A nanobody against a Phytophthora cactorum protein, one mutation at a time

The target is an integrase zinc-binding domain-containing protein from the plant pathogen Phytophthora cactorum. The sequence used here may be just one domain of it.

Target sequence: MAYRNDESLASLVRFLTAGKEAKSEWLSPRQRSRLHRYEWQDGLLYYRVEPHEPLRVVVPNDEDLKFDILQEAHDAPSSGHLGREKTFLSVSQAFWWTHMYKWVTLYVKTCETCQR

The binder is a nanobody of 118 residues.

Starting design: QVQLQESGGGLVQAGGSLRLSCAASGTISSISLMGWYRQAPGKEREFVATILSPRFINYADSVKGRFTISRDNAKNTVYLQMNSLKPEDTAVYYCAVLDLLGGGTYYWGQGTQVTVSS

Predicted complex (target, then binder):
Amino acid sequence: MAYRNDESLASLVRFLTAGKEAKSEWLSPRQRSRLHRYEWQDGLLYYRVEPHEPLRVVVPNDEDLKFDILQEAHDAPSSGHLGREKTFLSVSQAFWWTHMYKWVTLYVKTCETCQR
Amino acid sequence: QVQLQESGGGLVQAGGSLRLSCAASGTISSISLMGWYRQAPGKEREFVATILSPRFINYADSVKGRFTISRDNAKNTVYLQMNSLKPEDTAVYYCAVLDLLGGGTYYWGQGTQVTVSS
Repeated sequence: MAYRNDESLASLVRFLTAGKEAKSEWLSPRQRSRLHRYEWQDGLLYYRVEPHEPLRVVVPNDEDLKFDILQEAHDAPSSGHLGREKTFLSVSQAFWWTHMYKWVTLYVKTCETCQR
Repeated sequence: QVQLQESGGGLVQAGGSLRLSCAASGTISSISLMGWYRQAPGKEREFVATILSPRFINYADSVKGRFTISRDNAKNTVYLQMNSLKPEDTAVYYCAVLDLLGGGTYYWGQGTQVTVSS
């Protein structure tokens, strides 16, 4: 399972996939208060910022995967090396991970330096 | 729009192998989520496998260790290598693409029949 190496995500997936066997004590109070934001669908964990917004794929704790996503969103010919804010908007429409804005900022800053 | 065409289905004896292919026409990003679903007669469609990248792959528990999903972004093609096939794997297999950067639209293929005889 893609989320196995992140204990917090693994606990959440366990709860969401257990059906009638799910027990609230598997989750911390913080996880329980945010549970309504998560969905498990077809082997993937999704996150919802607001009830009316599209779901975002929760990215597991894998730095190479996060780098690949940022590279596609920023460097691809169709993307055109957008600035930090537009790159963040593009990635955040489809994906979610902790400290995502910081990750985008670092990636774009590094790329801008190379283009100078 | 994206159009999907599956191939590689057929009849195989239990314990055998098949490799499914699904070619996408149109433009998709290299980080689109590609996957396989299946539907047996009288049952609801179920998730089989999805791939975003070689490091972001998910399988249904029923196929782990027997099936391997992969993709070739240069050919816009996703593959499903199915080994150690069982009669319960008999189904129509559907290719799907979720265009994550394009607003989350699902595209579906027409399906290919896989029949595993005992």

Residues are numbered sequentially along each chain, without an antibody numbering scheme. The target's site spans helices, strands and loops. It combines nonpolar residues, including Leu44, Val57, Leu65, Ile69 and Phe95, with the acidic Asp42, Asp62, Asp64, Asp68 and Glu72. The starting nanobody meets it with all three binding loops, CDR1 to CDR3, and with framework residues Tyr37 and Phe47. All structures and binding effects described here are computed predictions, and none has been measured.

Trial 1 changes the binder's Leu33 to Pro in CDR1, and predicted affinity decreases. The leucine rests against the target's Leu44, whereas the proline variant cannot be placed on the target with confidence. Proline is shorter and constrains the backbone, and either could matter, but there is no reliable structure to inspect. Leu33 stays.

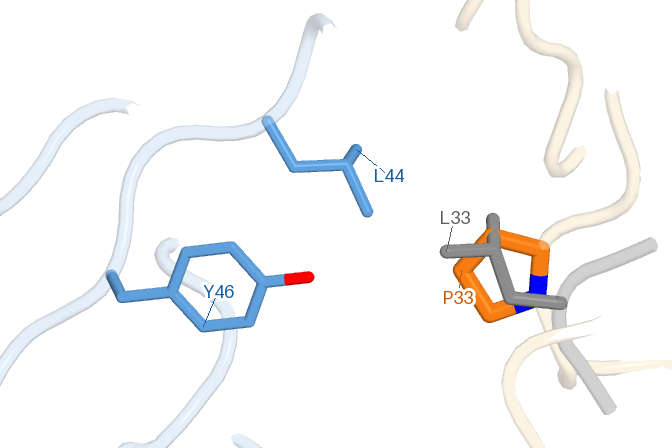
Leu33 to Pro near the target's Leu44 and Tyr46, with the old side chain in gray, the new one in orange and target residues in blue. Dashes in these pictures mark polar contacts in a single prediction; only those that persist from model to model count as bonds in the text.

Trial 2 changes Ile31 to Leu, also in CDR1. Predicted affinity increases. The isoleucine touches the target's Ile69, Glu72 and Phe95, and the leucine keeps these while adding Ala73. Leucine branches one carbon farther from the backbone, which may suit this helical surface better. Other contacts shift too: the binder's Ser30 takes over from Ser29 in packing against Glu72, and its Arg55 trades contact with the target's Asp62 for a salt bridge to Asp64. This becomes the best design so far.

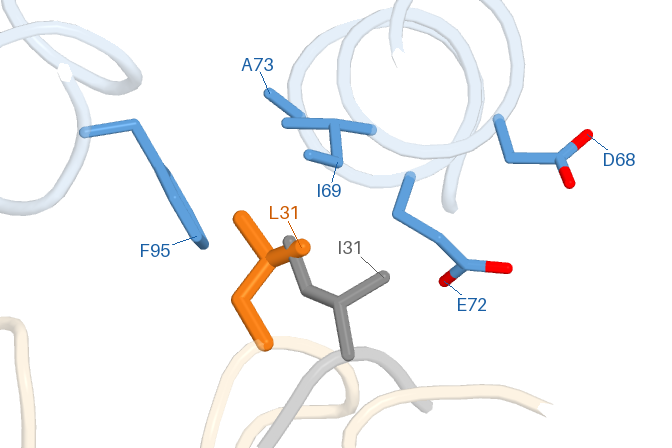
Ile31 to Leu, with the target's Asp68, Ile69, Glu72, Ala73 and Phe95.

In trial 3, Phe56 to Tyr in CDR2 brings a large decrease in predicted affinity. The phenylalanine sits among the target's Ala2, Tyr3, Leu44, Val57, Pro60 and Leu65, a largely nonpolar pocket. With tyrosine, no dependable binding arrangement emerges. Its extra hydroxyl plausibly lacks room or a hydrogen-bond partner there, and the mutation is dropped.

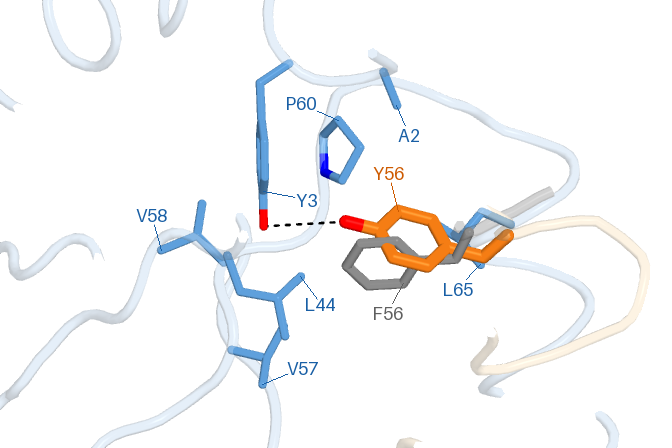
Phe56 to Tyr among target residues including Tyr3, Leu44, Val57, Pro60 and Leu65.

Trial 4 changes Leu100 to Ile in CDR3, and predicted affinity decreases sharply. Leucine lies against the target's Val57, Ala94 and Phe95, but isoleucine reaches only Ala94 and Phe95. The two side chains are isomers, so shape is the likely issue: branching next to the backbone may fit this patch poorly. Leu100 is retained.

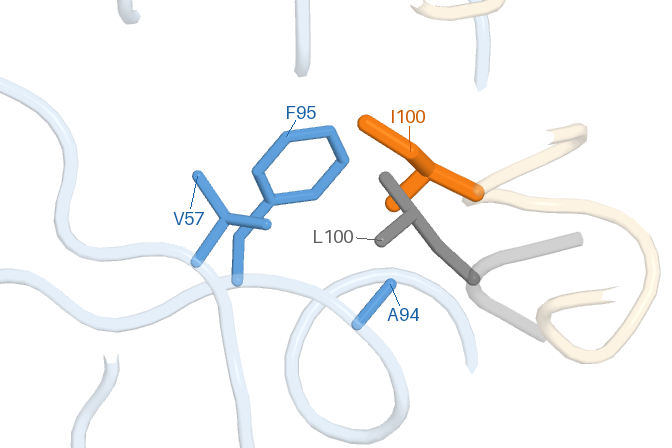
Leu100 to Ile beside the target's Val57, Ala94 and Phe95.

With Ser30 to Asn in CDR1, trial 5 increases predicted affinity. Both residues hydrogen-bond to the target's Glu72 and pack against it, so the contacts alone do not explain the gain. The longer amide may meet the carboxylate at a better distance or angle. The best design so far now carries Asn30 and Leu31.

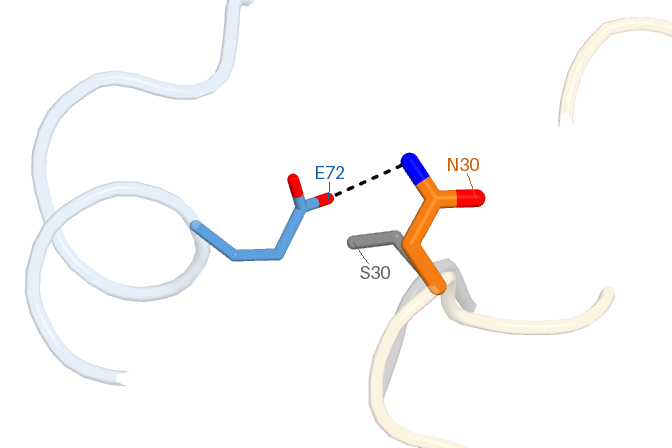
Ser30 to Asn next to the target's Glu72.

Trial 6 changes Gly103 to Arg in CDR3. The decrease in predicted affinity is large. Glycine only grazes the target's Pro54, and arginine finds no lasting partner. Elsewhere, the binder's Asn30 switches to a backbone hydrogen bond with the target's Glu72, while Leu31 loses the target's Ala73 and Arg55 loses its Leu65. Glycine allows backbone conformations that other residues resist, so replacing it may reshape the loop and disturb the wider fit. Gly103 stays.

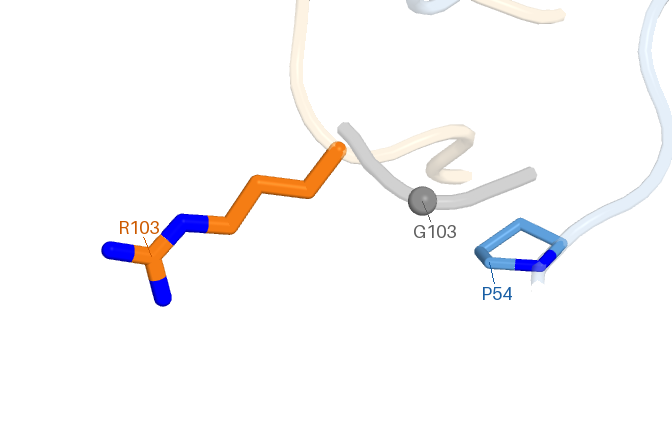
Gly103 to Arg near the target's Pro54.

Trial 7 changes the binder's Leu100 to Met, and predicted affinity decreases. Methionine maintains contact with the target's Val57 and Ala94 but gives up Phe95. It is nonpolar, yet its flexible, unbranched chain seems to fill the space less well than leucine's forked end. The mutation is not kept.

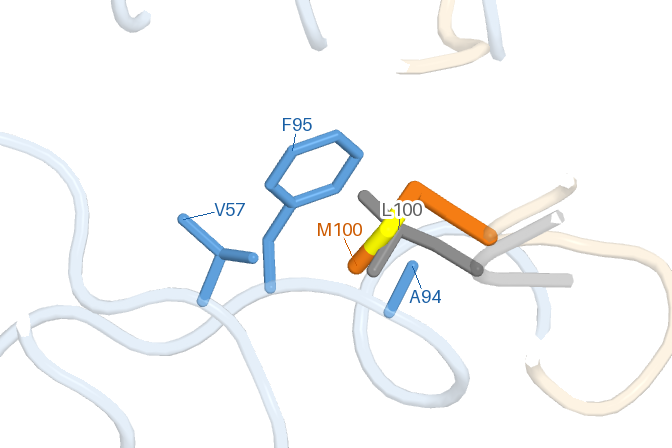
Leu100 to Met with the target's Val57, Ala94 and Phe95.

Trial 8 replaces the binder's Phe56 with Leu and leaves predicted affinity about unchanged. Of the ring's partners on the target, leucine keeps only Leu44 and Leu65, and the binder's Leu52 also loses the target's Ile69. That so much contact can go at no clear cost is not explained by the structure, but it suggests that an aromatic ring is not essential. With no gain, Phe56 remains.

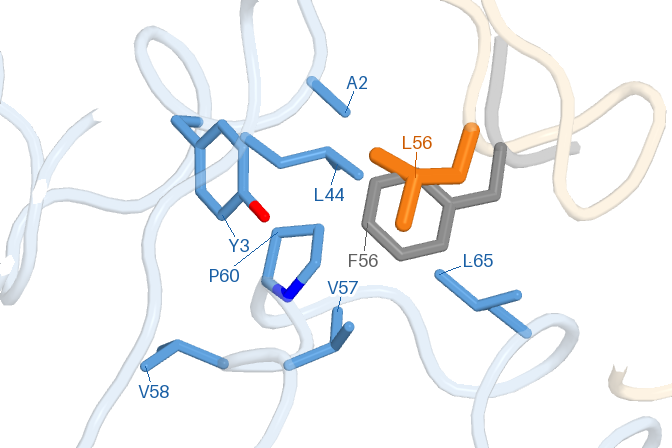
Phe56 to Leu, with the target's Ala2, Tyr3, Leu44, Val57, Pro60 and Leu65.

Trial 9 applies Leu100 to Ile again, now in the design containing Asn30. Predicted affinity decreases markedly. This time isoleucine keeps the target's Val57, Ala94 and Phe95, so losing Val57 cannot be the whole explanation for trial 4. The binder's Asn58 gains hydrogen bonds to the target backbone at Ala2 and Gly43, but its Leu31, Leu52 and Arg55 lose the target's Ala73, Ile69 and Leu65, respectively. Accommodating isoleucine may cost packing elsewhere, and Leu100 stays.

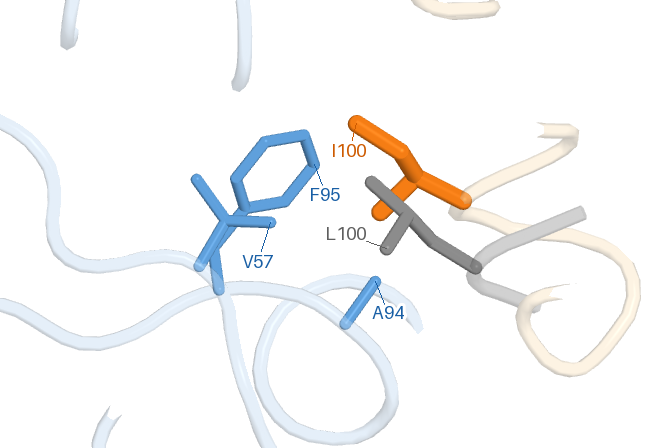
Leu100 to Ile against the target's Val57, Ala94 and Phe95.

Trial 10 likewise repeats Phe56 to Tyr with Asn30 present, and predicted affinity decreases steeply. Once more, the ring's well-defined seat in the target's pocket gives way to a complex that cannot be modelled reliably. The repeat supports the idea that a hydroxyl is unwelcome here, and tyrosine is again set aside.

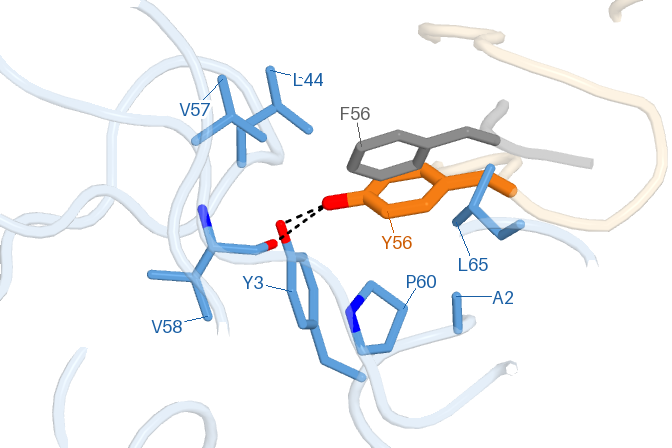
Phe56 to Tyr near the target's Tyr3, Leu44, Val57, Pro60 and Leu65.

In trial 11, Ser53 to Asp in CDR2 decreases predicted affinity by a wide margin. Serine lightly brushes the target's Leu65, while aspartate puts a negative charge close to the target's Asp68. The binder's Arg55 forms a salt bridge with Asp68 but loses its bridge to Asp62 and its packing on Asp64. The binder's Leu52 also leaves the target's Ile69, although Asn58 gains a hydrogen bond to the backbone of the target's Gly43. Repulsion between the carboxylates is the likely cause of the decrease. Ser53 is retained.

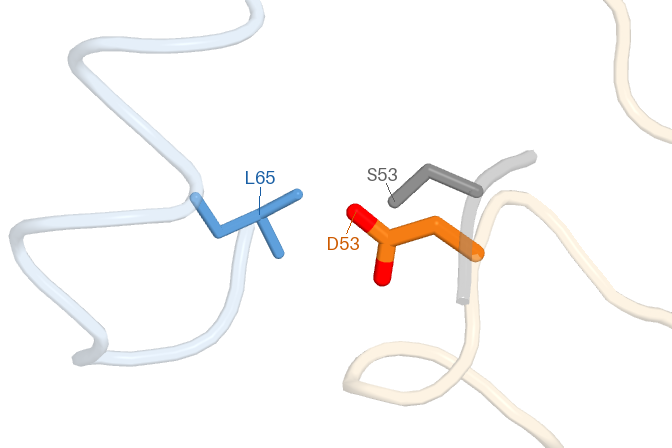
Ser53 to Asp beside the target's Leu65.

Trial 12 changes the neighboring Leu52 to Val, and predicted affinity decreases greatly. Leucine reaches the target's Ile69 and Phe95, but valine, one carbon shorter, makes no consistent contact. The binder's Asn30 also loses both its hydrogen bond and its packing with the target's Glu72. Leu52 may therefore help hold CDR1 against the helix as well as supplying nonpolar contact itself, and it stays.

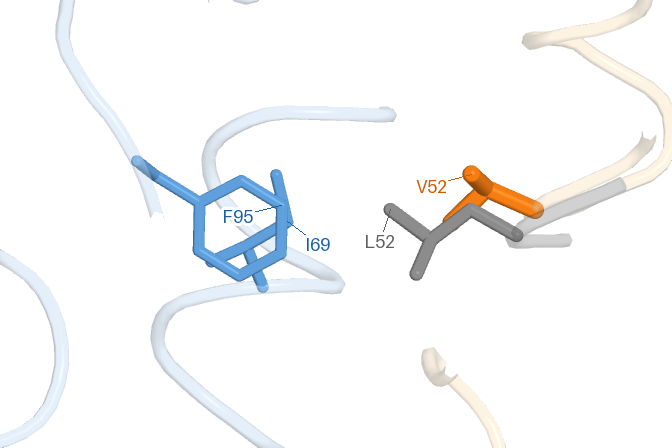
Leu52 to Val with the target's Ile69 and Phe95.

For Leu98 to Asn in CDR3, trial 13 shows essentially no change in predicted affinity. Leucine touches the target's Tyr46, and asparagine has no regular partner. That contact apparently contributes little, since even a polar replacement is tolerated. The best design so far keeps Leu98.

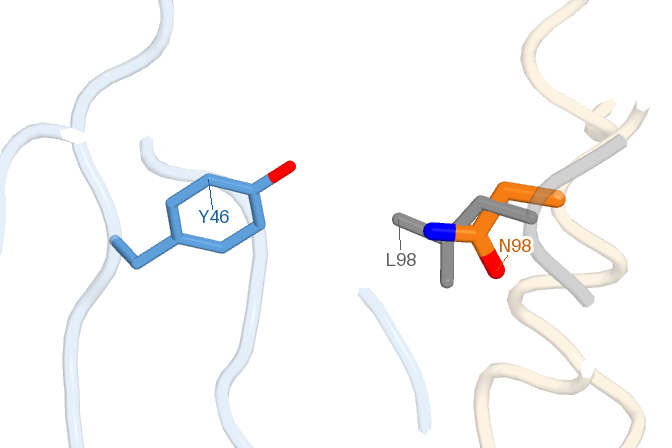
Leu98 to Asn near the target's Tyr46.

Trial 14 changes the binder's Phe56 to Val. Predicted affinity decreases. In the target's pocket, valine touches only Pro60. The binder's Leu31 and Leu52 lose the target's Ala73 and Ile69, while Asn30 gains a backbone hydrogen bond to its Glu72. Read alongside the tolerated leucine, this suggests that the side chain must be long enough to reach the target's Leu44 and Leu65. Valine is not adopted.

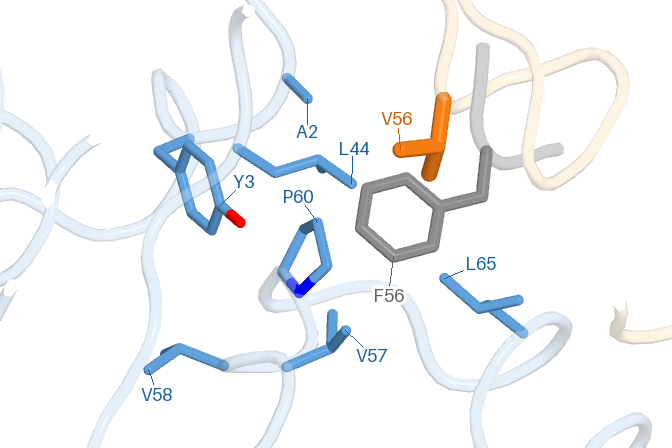
Phe56 to Val, with the target's Tyr3, Leu44, Val57, Pro60 and Leu65.

Trial 15 changes Asn58 to Ser in CDR2, and predicted affinity increases. Asparagine leans on the target's Gly43 and Leu44. Serine still touches Gly43 and also hydrogen-bonds to its backbone, while the binder's Thr50 now packs against Leu44. The smaller residue probably lets the surfaces settle closer while preserving a polar contact. Ser58 joins Asn30 and Leu31 in the best design so far.

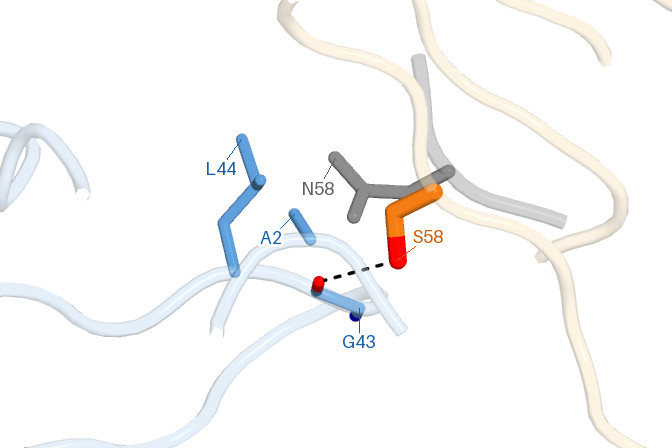
Asn58 to Ser beside the target's Ala2, Gly43 and Leu44.

In trial 16, the binder's Leu33 becomes Gln, and predicted affinity decreases heavily. Glutamine still touches the target's Leu44, but brings a polar amide to that nonpolar neighbor. The binder's Thr50 loses Leu44, its Leu31 loses the target's Ala73, and its Asn30 no longer hydrogen-bonds to the target's Glu72. Together with the proline result, this suggests that leucine's nonpolar bulk helps seat CDR1. Leu33 remains.

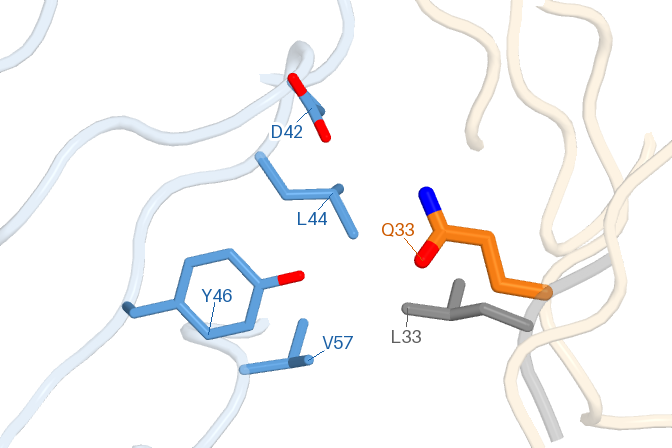
Leu33 to Gln with the target's Asp42, Leu44, Tyr46 and Val57.

Trial 17, the binder's Asn30 to Arg, decreases predicted affinity. Arginine still packs against the target's Glu72 and replaces the hydrogen bond with a salt bridge. The contacts do not account for the loss, though ordering a long side chain and stripping water from two charges can cost more than a salt bridge returns. Asn30 is kept.

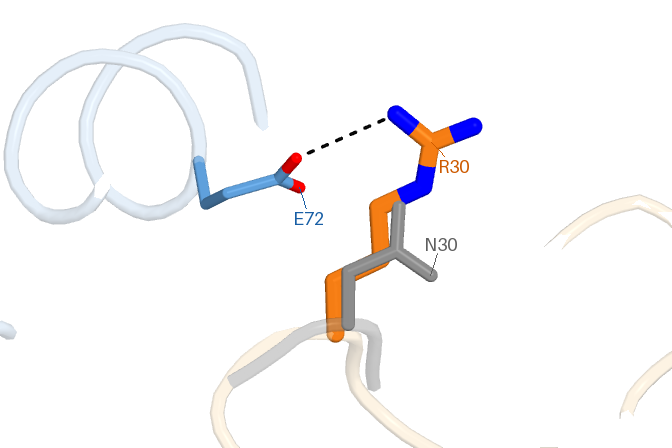
Asn30 to Arg next to the target's Glu72.

Trial 18 changes Tyr106 to Leu in CDR3, and predicted affinity decreases. Tyrosine only skims the target's Gln41 and Asp42, and leucine holds no contact with the target. So faint an interaction is a weak explanation, and the ring may instead support the loop's conformation. Tyr106 stays.

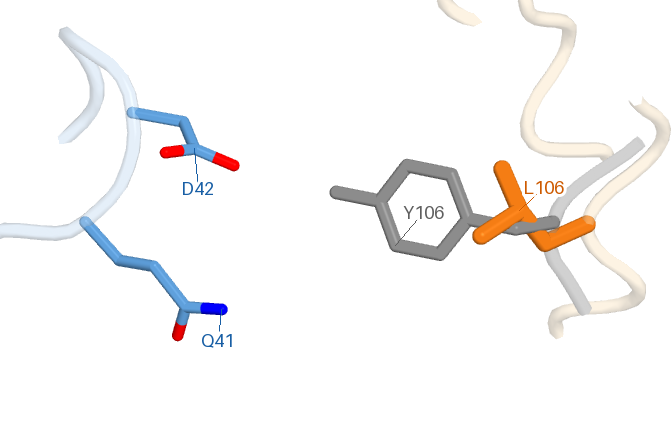
Tyr106 to Leu near the target's Gln41 and Asp42.

The best design overall is the one from trial 15, carrying Ser30 to Asn, Ile31 to Leu and Asn58 to Ser. Its predicted affinity is far higher than that of the starting design, and its interface is modelled with confidence.

Final design: QVQLQESGGGLVQAGGSLRLSCAASGTISNLSLMGWYRQAPGKEREFVATILSPRFISYADSVKGRFTISRDNAKNTVYLQMNSLKPEDTAVYYCAVLDLLGGGTYYWGQGTQVTVSS

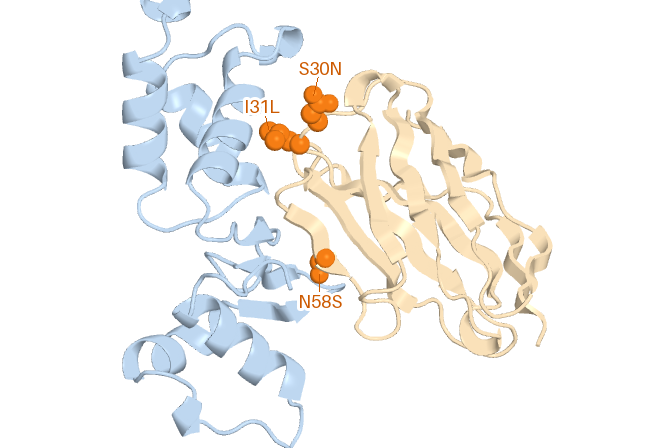
The final complex, with the target in pale blue, the binder in pale orange and the side chains that differ from the start as orange spheres.

Against this target, the predictions favor nonpolar side chains of the right shape and reach. Leucine suits binder positions 31 and 52 against the target's Ile69 and Phe95, position 33 against its Leu44, and position 100 against its Val57, Ala94 and Phe95. Position 56 takes phenylalanine or leucine in the pocket lined by the target's Leu44 and Leu65, while position 98 appears more forgiving.

For polar contacts, the predictions favor compact, neutral side chains at binder positions 30 and 58: asparagine facing the target's Glu72, and serine facing the backbone of its Gly43. The binder's Arg55 pairs with the target's Asp62 and Asp64, and its Tyr37 and Phe47 meet the loop around the target's Asp42, although no trial tests these three positions.

The predictions disfavor tyrosine or valine at binder position 56, valine at 52, isoleucine or methionine at 100, and proline or glutamine at 33. They also argue against a negative charge at 53, near the target's Asp68, and against arginine at 30 or 103, despite the acidic site. Gly103 and Tyr106 are best kept on this evidence, even though they make little direct contact with the target.